Target, the halobacterial output domain-containing protein from Natronococcus: MGSEQVIQDVQSYETPTTSVVRAVAELEETDITELEPLYEAIDTNALNVLLDAPGTQIEVTFEYGEYLITVTNGGELTVEECEFTRNPGENPRR

Starting nanobody, numbered sequentially along the chain: QVQLQESGGGLVQPGGSLRLSCAASGTSYSFDLMGWYRQAPGKERELVASIDGRGSTLYAESVEGRFTISRDNVKNTLYLQMNSLKPEDTAMYYCRDLITQSWGQGTQVTVSS

Computed backbone of the complex, before any changes:
Amino acid sequence: MGSEQVIQDVQSYETPTTSVVRAVAELEETDITELEPLYEAIDTNALNVLLDAPGTQIEVTFEYGEYLITVTNGGELTVEECEFTRNPGENPRR
Amino acid sequence: QVQLQESGGGLVQPGGSLRLSCAASGTSYSFDLMGWYRQAPGKERELVASIDGRGSTLYAESVEGRFTISRDNVKNTLYLQMNSLKPEDTAMYYCRDLITQSWGQGTQVTVSS
């Protein structure tokens, strides 16, 4: 079972890209700069532009390291561990 | 690739002020979450301040109230206004794009009487 974090109204003062890296860094208990570079998982400029769009509901889901990230233009951010990348018996390490 | 070039460092007396600049350029350049880091001799590099594309800022406790990070999105330039400088602020200061993890070359700030 993965971890979840829901952030509403985050877009009012920071970019979606900032919200994602801060949320993952908090879960990893590390600095943003110790993470796998987010731009290698998704085009960060494209993410910011898409989620700034008015008028329609947009949800973007992508893998980032060991996490599955879901972010919406309504300000919702969910971070889940990617459980289906590992069988429980193969990798007890974390 | 983003390219970062710092300027504005120098020698200043305690209580003085300096303003650092960082020009950002490149073909894959985002100019989103940006930061200033510093490294004093014999110490590890530490985050001083960060700012993102919407102007959201974060400061290290040691500089809060004295330093101000800002950006000019037309010139793609990041700034650090440093006021009330102390000897412990002496360090090499680096601009960094925190998304691409690119570093600038650094600019030396020396606070000494």
């Amino acid at each position: 079972m993965g971890s979840e974090q829901v952030i509403q109204d985050v877009q009012s003062y920071e970019t979606p890209t900032t919200s994602v890296v801060r949320a993952v860094a908090e879960l990893e208990e590390t600095d943003i700069t110790e993470l796998e570079p987010l731009y290698e998982a998704i085009d960060t400029n494209a993410l910011n532009v898409l989620l700034d769009a008015p008028g329609t509901q947009i949800e973007v889901t992508f893998e980032y390291g060991e996490y599955l990230i879901t972010v919406t233009n309504g300000g919702e951010l969910t971070v889940e561990e990617c459980e289906f990348t590992r069988n429980p018996g193969e990798n007890p390490r974390r | 690739q983003v390219q970062l070039q710092e300027s504005g460092g120098g020698l200043v007396q305690p209580g003085g002020s300096l303003r650092l600049s960082c020009a950002a350029s490149g073909t894959s350049y985002s100019f989103d979450l940006m930061g200033w880091y510093r490294q004093a001799p014999g110490k590890e590099r530490e985050l001083v301040a960060s700012i993102d594309g919407r102007g959201s800022t974060l400061y290290a406790e040691s500089v809060e109230g004295r330093f101000t990070i800002s950006r000019d999105n037309v010139k793609n330039t990041l700034y650090l206004q440093m006021n009330s400088l102390k000897p412990e602020d002496t360090a090499m200061y680096y601009c960094r794009d925190l998304i691409t993890q690119s570093w600038g070359q650094g600019t030396q700030v020396t606070v000494s009487s």

The site combines the target's Tyr13–Thr15 loop, the adjoining helix carrying Thr17, Thr18 and Val21, and the stretch from Thr33 to Tyr39. The binder's CDR1 and CDR2 make largely polar contacts around Thr15, while CDR3 covers Val21, Thr33 and Tyr39. All structures and binding effects here are computed, not measured.

Edits are always on the binder, and the contact partners named for them belong to the target. Each design is built on and compared with the baseline, the best design so far.

## Design 1: F31L+I99L

Phe31 in CDR1 has no steady partner, and Ile99 in CDR3 rests against Thr17 and Val21. Given these edits, the binder will likely bind worse. The model cannot place it reliably, so contacts offer no explanation for the cost of two conservative swaps.

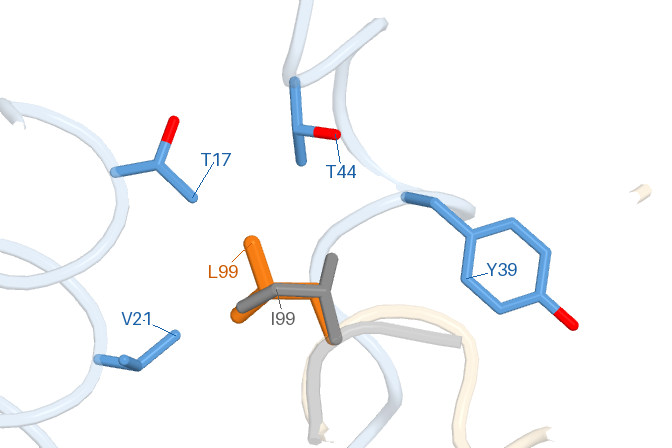
I99L near target Thr17, Val21, Tyr39 and Thr44, with the old side chain gray, the new one orange and target residues blue. These views use one predicted model apiece and draw its polar contacts as dashes; the text goes by what most predictions agree on, which may be fewer bonds.

## Design 2: D32S+D52N

Binder Asp32 in CDR1 hydrogen-bonds to Thr15 and Asn48. Binder Asp52 in CDR2 bonds to Thr18 and the Thr15 backbone, close to the like charge of Glu14. Under these edits, the predicted interface becomes much weaker, with no dependable pose. Removing both carboxylates may cost more in hydrogen bonding than it saves in repulsion.

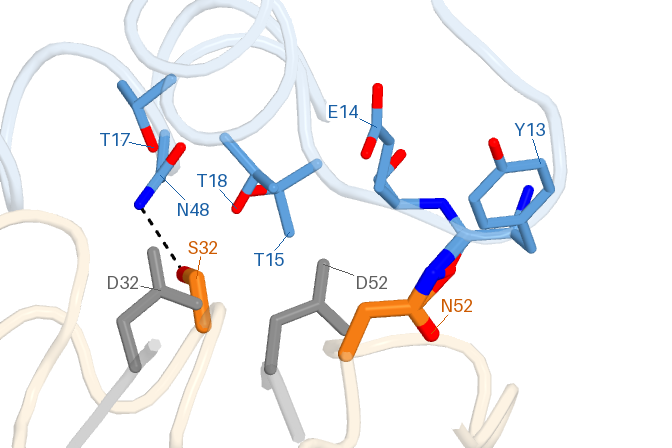
D52N and D32S beside target Glu14, Thr15, Thr18 and Asn48.

## Design 3: D32Y+I99W

Binder Asp32 bonds to Thr15 and Asn48, and Ile99 touches Thr17 and Val21. Swap in these aromatics and you get a far weaker predicted binder. Its placement is uncertain, but either ring could be too bulky for its spot.

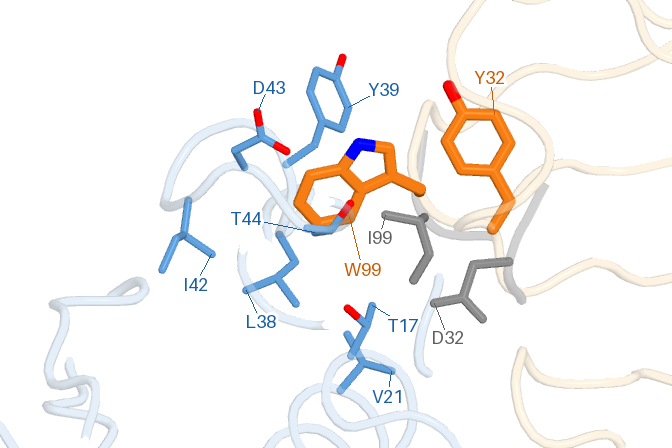
I99W and D32Y overlaid on the baseline pose, with target Thr17, Val21, Leu38, Tyr39 and Thr44.

## Design 4: S50G+G53R

In CDR2, Ser50 makes no lasting contact and Gly53 just grazes Thr15. Modeling suggests a large loss of affinity. No trustworthy pose emerges. Arginine may not fit where glycine sat, or the loop's shape may change with either edit.

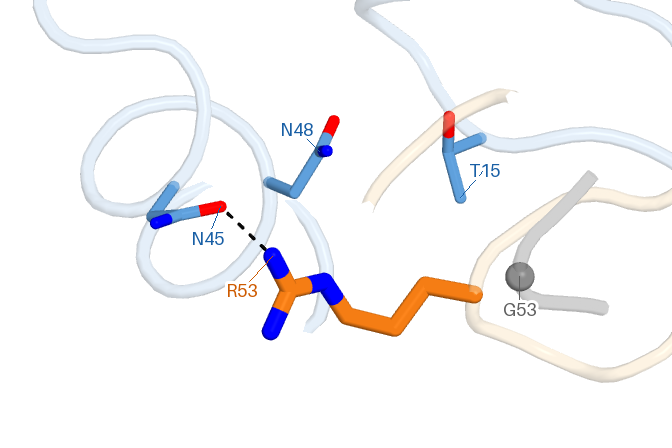
G53R near target Thr15, Asn45 and Asn48.

## Design 5: L58E+I99L

Leu58 in CDR2 has no regular partner, and Ile99 lies against Thr17 and Val21. With these edits, the binder is predicted to bind much more strongly. Both carry forward into a new baseline.

Glu58 forms a salt bridge with Arg22. Leu99 keeps the old contacts and adds Leu38 and Thr44, while its backbone hydrogen-bonds to the backbone of Leu38 and Tyr39. Elsewhere, binder Leu33, Tyr37 and Leu98 settle against target Thr18, Thr33 and Ile32 respectively, although binder Arg96 loses its hydrogen bond to Thr33.

A new charge pair and a better-seated CDR3 plausibly both help. Leucine branches farther from the backbone than isoleucine, which may let the main chains approach. Still, I99L was also in the unfavorable design 1, so it cannot take the credit alone.

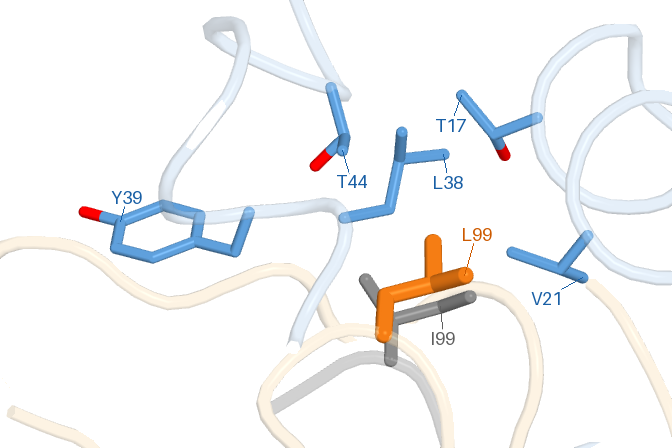
I99L among target Thr17, Val21, Leu38, Tyr39 and Thr44.

## Design 6: S50T+L99R

Ser50 now brushes Arg22, and Leu99 sits among Thr17, Val21, Leu38 and Thr44. The computed call is much worse. The pose is unresolved, but a charged guanidinium seems a poor match for that largely nonpolar patch. The effect of Thr50 cannot be separated out.

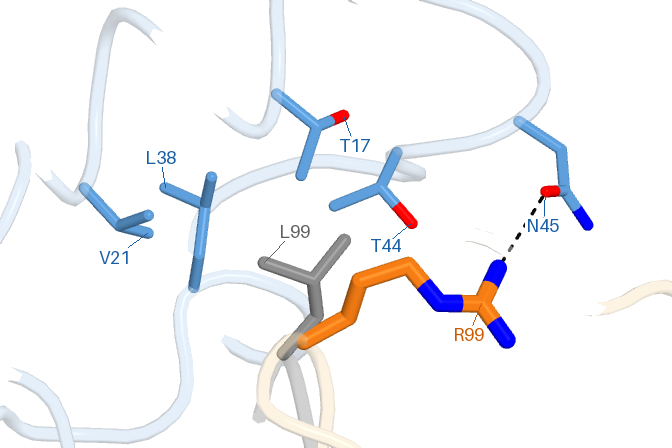
L99R with target Thr17, Val21, Leu38, Thr44 and Asn45.

## Design 7: S30G+L99K

Ser30 in CDR1 lightly touches Thr44, which also borders Leu99. Given this pair, the binder will likely bind far worse, and the model finds no convincing placement. Burying lysine's charge beside Val21 and Leu38 is probably costly, and glycine may also loosen CDR1.

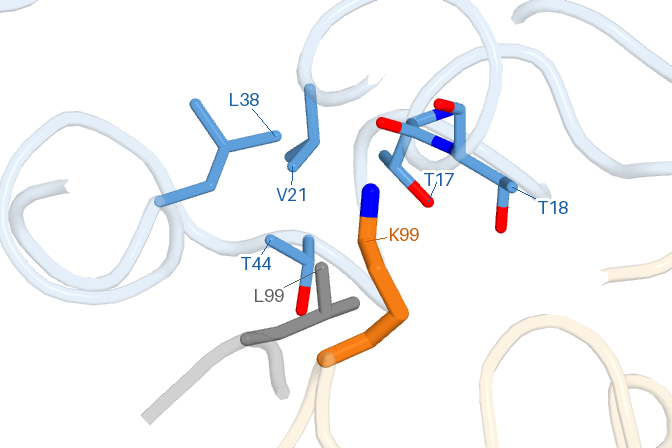
L99K with target Thr17, Thr18, Val21, Leu38 and Thr44.

## Design 8: E58W+L99N

Glu58 pairs with Arg22, and Leu99 covers Val21 and Leu38. Under these edits, the interface is expected to become much weaker. There is no reliable pose to inspect, but tryptophan cannot form the salt bridge, and asparagine, though near leucine in size, is polar.

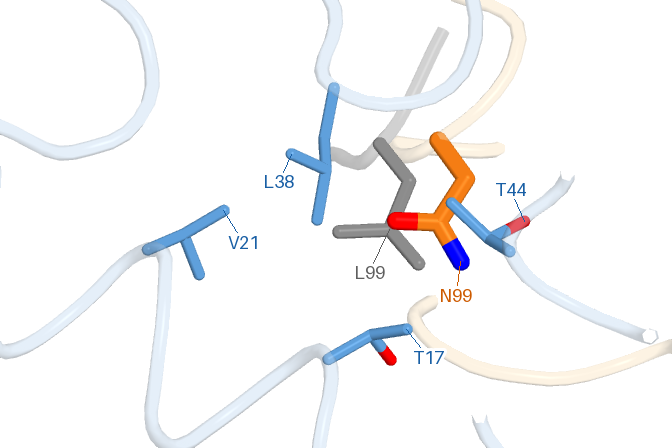
L99N with target Thr17, Val21, Leu38 and Thr44.

## Design 9: F31I+Q101G

Phe31 still lacks a steady partner. Gln101 in CDR3 hydrogen-bonds to the backbone of target Ile32 and Leu35 and leans on Thr33 and Pro37. Swap these in and the binder ends up weaker in the prediction.

Ile31 also finds no partner, and Gly101 only skims Pro37. Binder Tyr29 gains contact with Tyr39, apparently too little to compensate. Losing glutamine's hydrogen bonds is the likeliest cause, though it is not isolated.

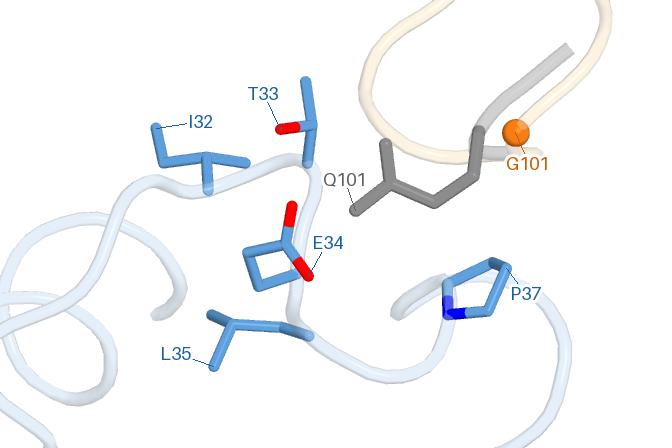
Q101G beside target Ile32, Thr33, Glu34, Leu35 and Pro37.

## Design 10: D32Y+S56D

Binder Asp32 now bonds to Thr17 as well as Thr15 and Asn48, and Ser56 in CDR2 lies against Tyr13 and Glu14. Modeling suggests a steep drop in affinity, with no settled pose. Tyrosine probably disrupts that polar cluster, while Asp56 may be repelled by Glu14.

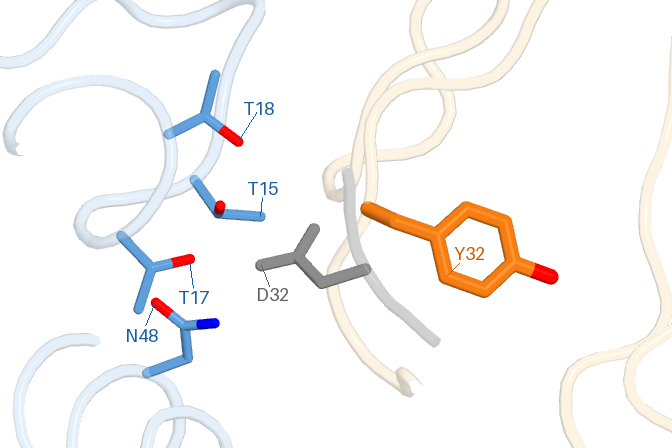
D32Y near target Thr15, Thr17, Thr18 and Asn48.

## Design 11: S56P+L99N

Ser56 contacts Tyr13 and Glu14, and Leu99 occupies the patch around Val21. Edited this way, the binder is predicted to bind much less strongly. Its position is unclear. Proline could distort CDR2, and asparagine again takes away nonpolar surface.

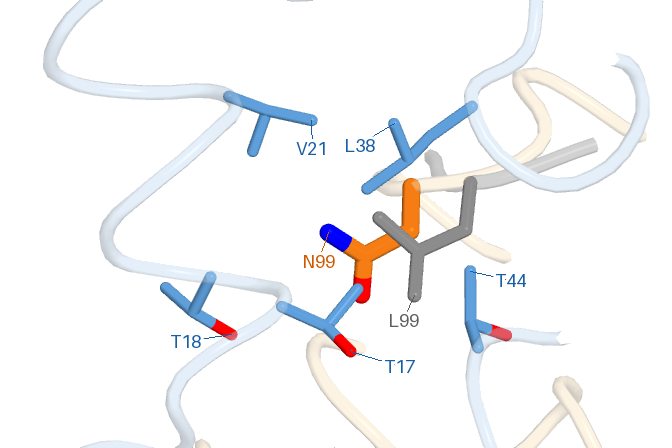
L99N beside target Thr17, Thr18, Val21, Leu38 and Thr44.

## Design 12: S28I+D52E

Ser28 in CDR1 touches and hydrogen-bonds to Tyr39. Binder Asp52 bonds to Thr18 and the Thr15 backbone. Here the predicted verdict is much worse.

Ile28 loses Tyr39. Glu52 keeps the aspartate's bonds and adds one to Thr15, yet binder Leu33, Tyr37 and Ser56 lose contact with target Thr18, Thr33 and Glu14 respectively. The longer acid may nudge the surfaces apart, or the lost Tyr39 contact may be responsible.

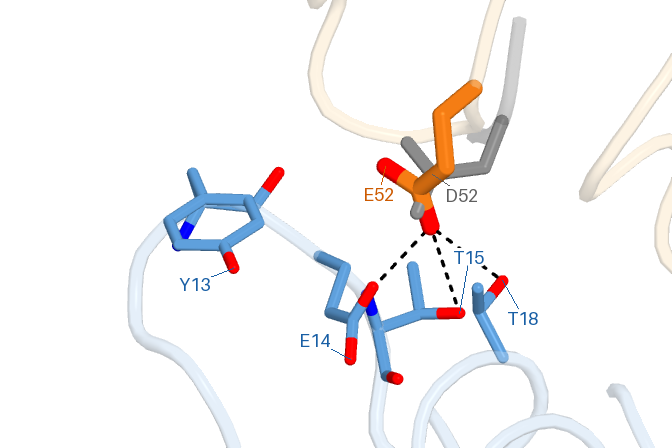
D52E with target Tyr13, Glu14, Thr15 and Thr18.

## Design 13: S28D+L99I

Ser28 bonds to Tyr39, as does the backbone of Leu99, whose side chain reaches Leu38. With this pair, which restores the original isoleucine, the binder will likely bind far worse.

Asp28 has no stable partner. Ile99 touches Thr17, Val21 and Thr44 but loses Leu38 and the backbone pairing. Also gone are binder Asp32's bond to Thr17, Tyr37's contact with Thr33 and Gln101's bond to Ile32. This fits leucine seating CDR3 better, although S28D may share the blame.

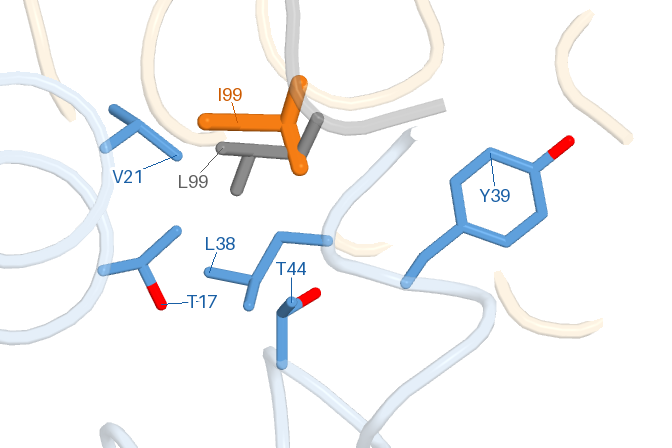
L99I among target Thr17, Val21, Leu38, Tyr39 and Thr44.

## Design 14: L33E+L99I

Binder Leu33 in CDR1 rests on Thr18, and Leu99 holds CDR3 against Leu38 and Tyr39. Under these edits, the modeled interface becomes much weaker and the pose indeterminate. A partly buried glutamate may add to any cost of returning to isoleucine.

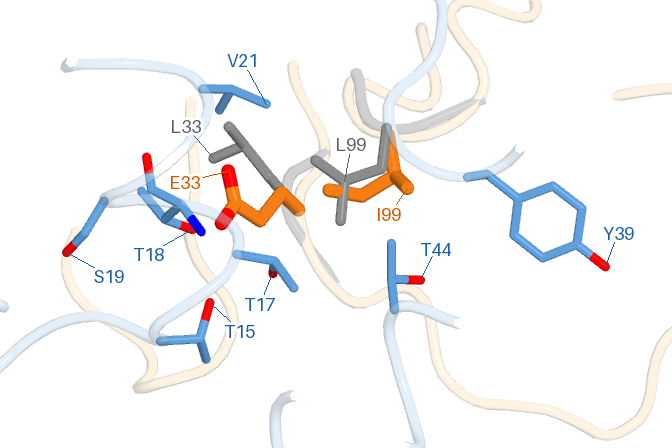
L99I and L33E overlaid on the baseline pose, with target Thr17, Thr18, Val21, Tyr39 and Thr44.

## Design 15: F31L+T100R

Phe31 has no consistent contact, and Thr100 in CDR3 lies against Tyr39. Swap these in and the result is a stronger predicted binder. Both edits join the baseline.

Leu31 remains without a steady partner and Arg100 still touches Tyr39, so the contacts don't explain the gain. Arginine might cover the ring better or suit this acidic target, but neither edit is tested alone. The binder now contains both edits from design 1, which suggests that their effect depends on the surrounding sequence.

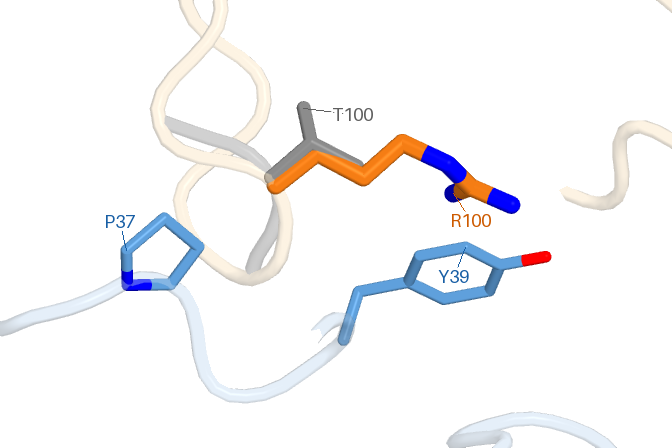
T100R beside target Pro37 and Tyr39.

## Design 16: D32S+D52I

Binder Asp32 bonds to Thr15, Thr17 and Asn48, and binder Asp52 to Thr18 and the Thr15 backbone. Modeling suggests that much of the affinity is lost. No firm pose results, but serine is shorter than aspartate and isoleucine's side chain cannot hydrogen-bond, so the polar network probably comes apart.

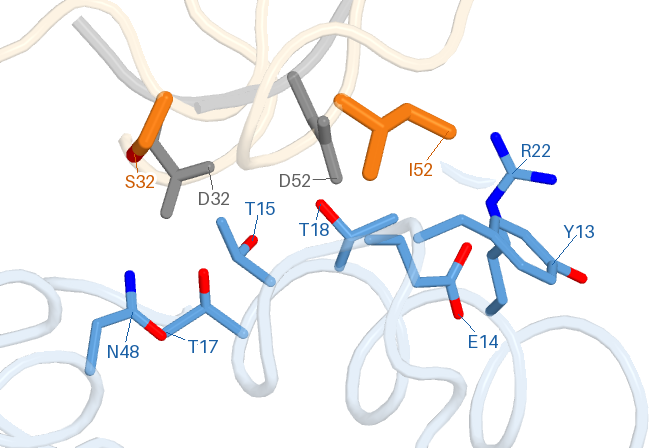
D52I and D32S overlaid on the baseline pose, with target Glu14, Thr15, Thr17, Thr18 and Asn48.

## Design 17: S56K+L98R

Ser56 touches Tyr13 and Glu14, and Leu98 in CDR3 contacts target Ile32. With these edits, the binder is expected to bind much less strongly, and it cannot be placed with confidence. Long, charged side chains may fit these spots poorly despite the target's nearby acids.

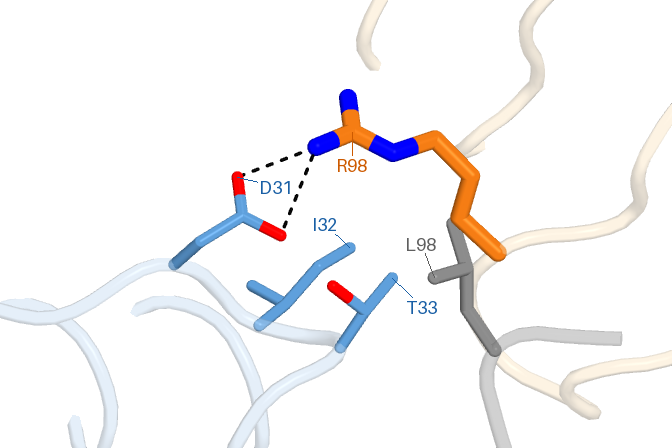
L98R near target Asp31, Ile32 and Thr33.

## What this target wants

The best design overall is design 15, carrying F31L+L58E+I99L+T100R: QVQLQESGGGLVQPGGSLRLSCAASGTSYSLDLMGWYRQAPGKERELVASIDGRGSTEYAESVEGRFTISRDNVKNTLYLQMNSLKPEDTAMYYCRDLLRQSWGQGTQVTVSS

It is predicted to bind far better than the starting nanobody, with moderate confidence in the modeled interface.

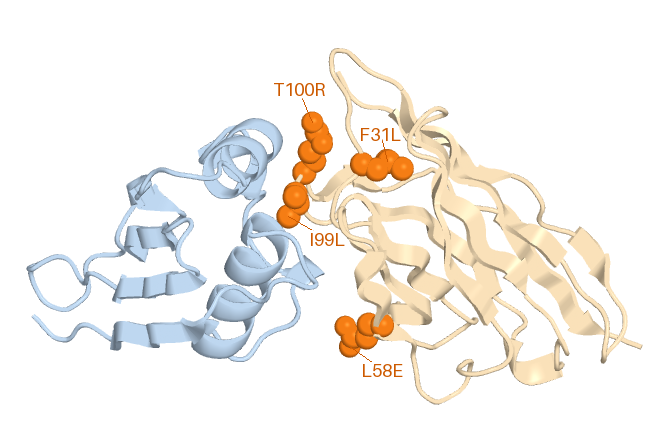
The final complex, with the target pale blue, the binder pale orange and side chains that differ from the start as orange spheres.

Because the edits come in pairs, the preferences at single positions are inferences. In CDR3, the predictions favor leucine at 99, against target Thr17, Val21, Leu38 and Thr44, with its backbone paired to Leu38 and Tyr39. Around it, they favor nonpolar Leu98 on target Ile32, Arg100 on Tyr39, and Gln101 bonding to the backbone of Ile32 and Leu35.

In CDR1 and CDR2, they favor aspartates at binder positions 32 and 52 to engage the target's Thr15, Thr17, Thr18 and Asn48, along with Glu58 opposite Arg22 and Leu33 against Thr18. Binder Arg54, never edited, bonds to the backbone of target Ser12 and Glu14 and forms a salt bridge with the target's own Asp52.

The predictions argue against charged, polar or very bulky residues at binder position 99, against replacing either aspartate, and against stripping the side chain from Gln101. They also favor leaving the binder's small Ser28, Gly53 and Ser56 alone. Finally, positive charge is no general solution on this acidic target, since every design that adds lysine or arginine scores far worse in the predictions, except the one with Arg100.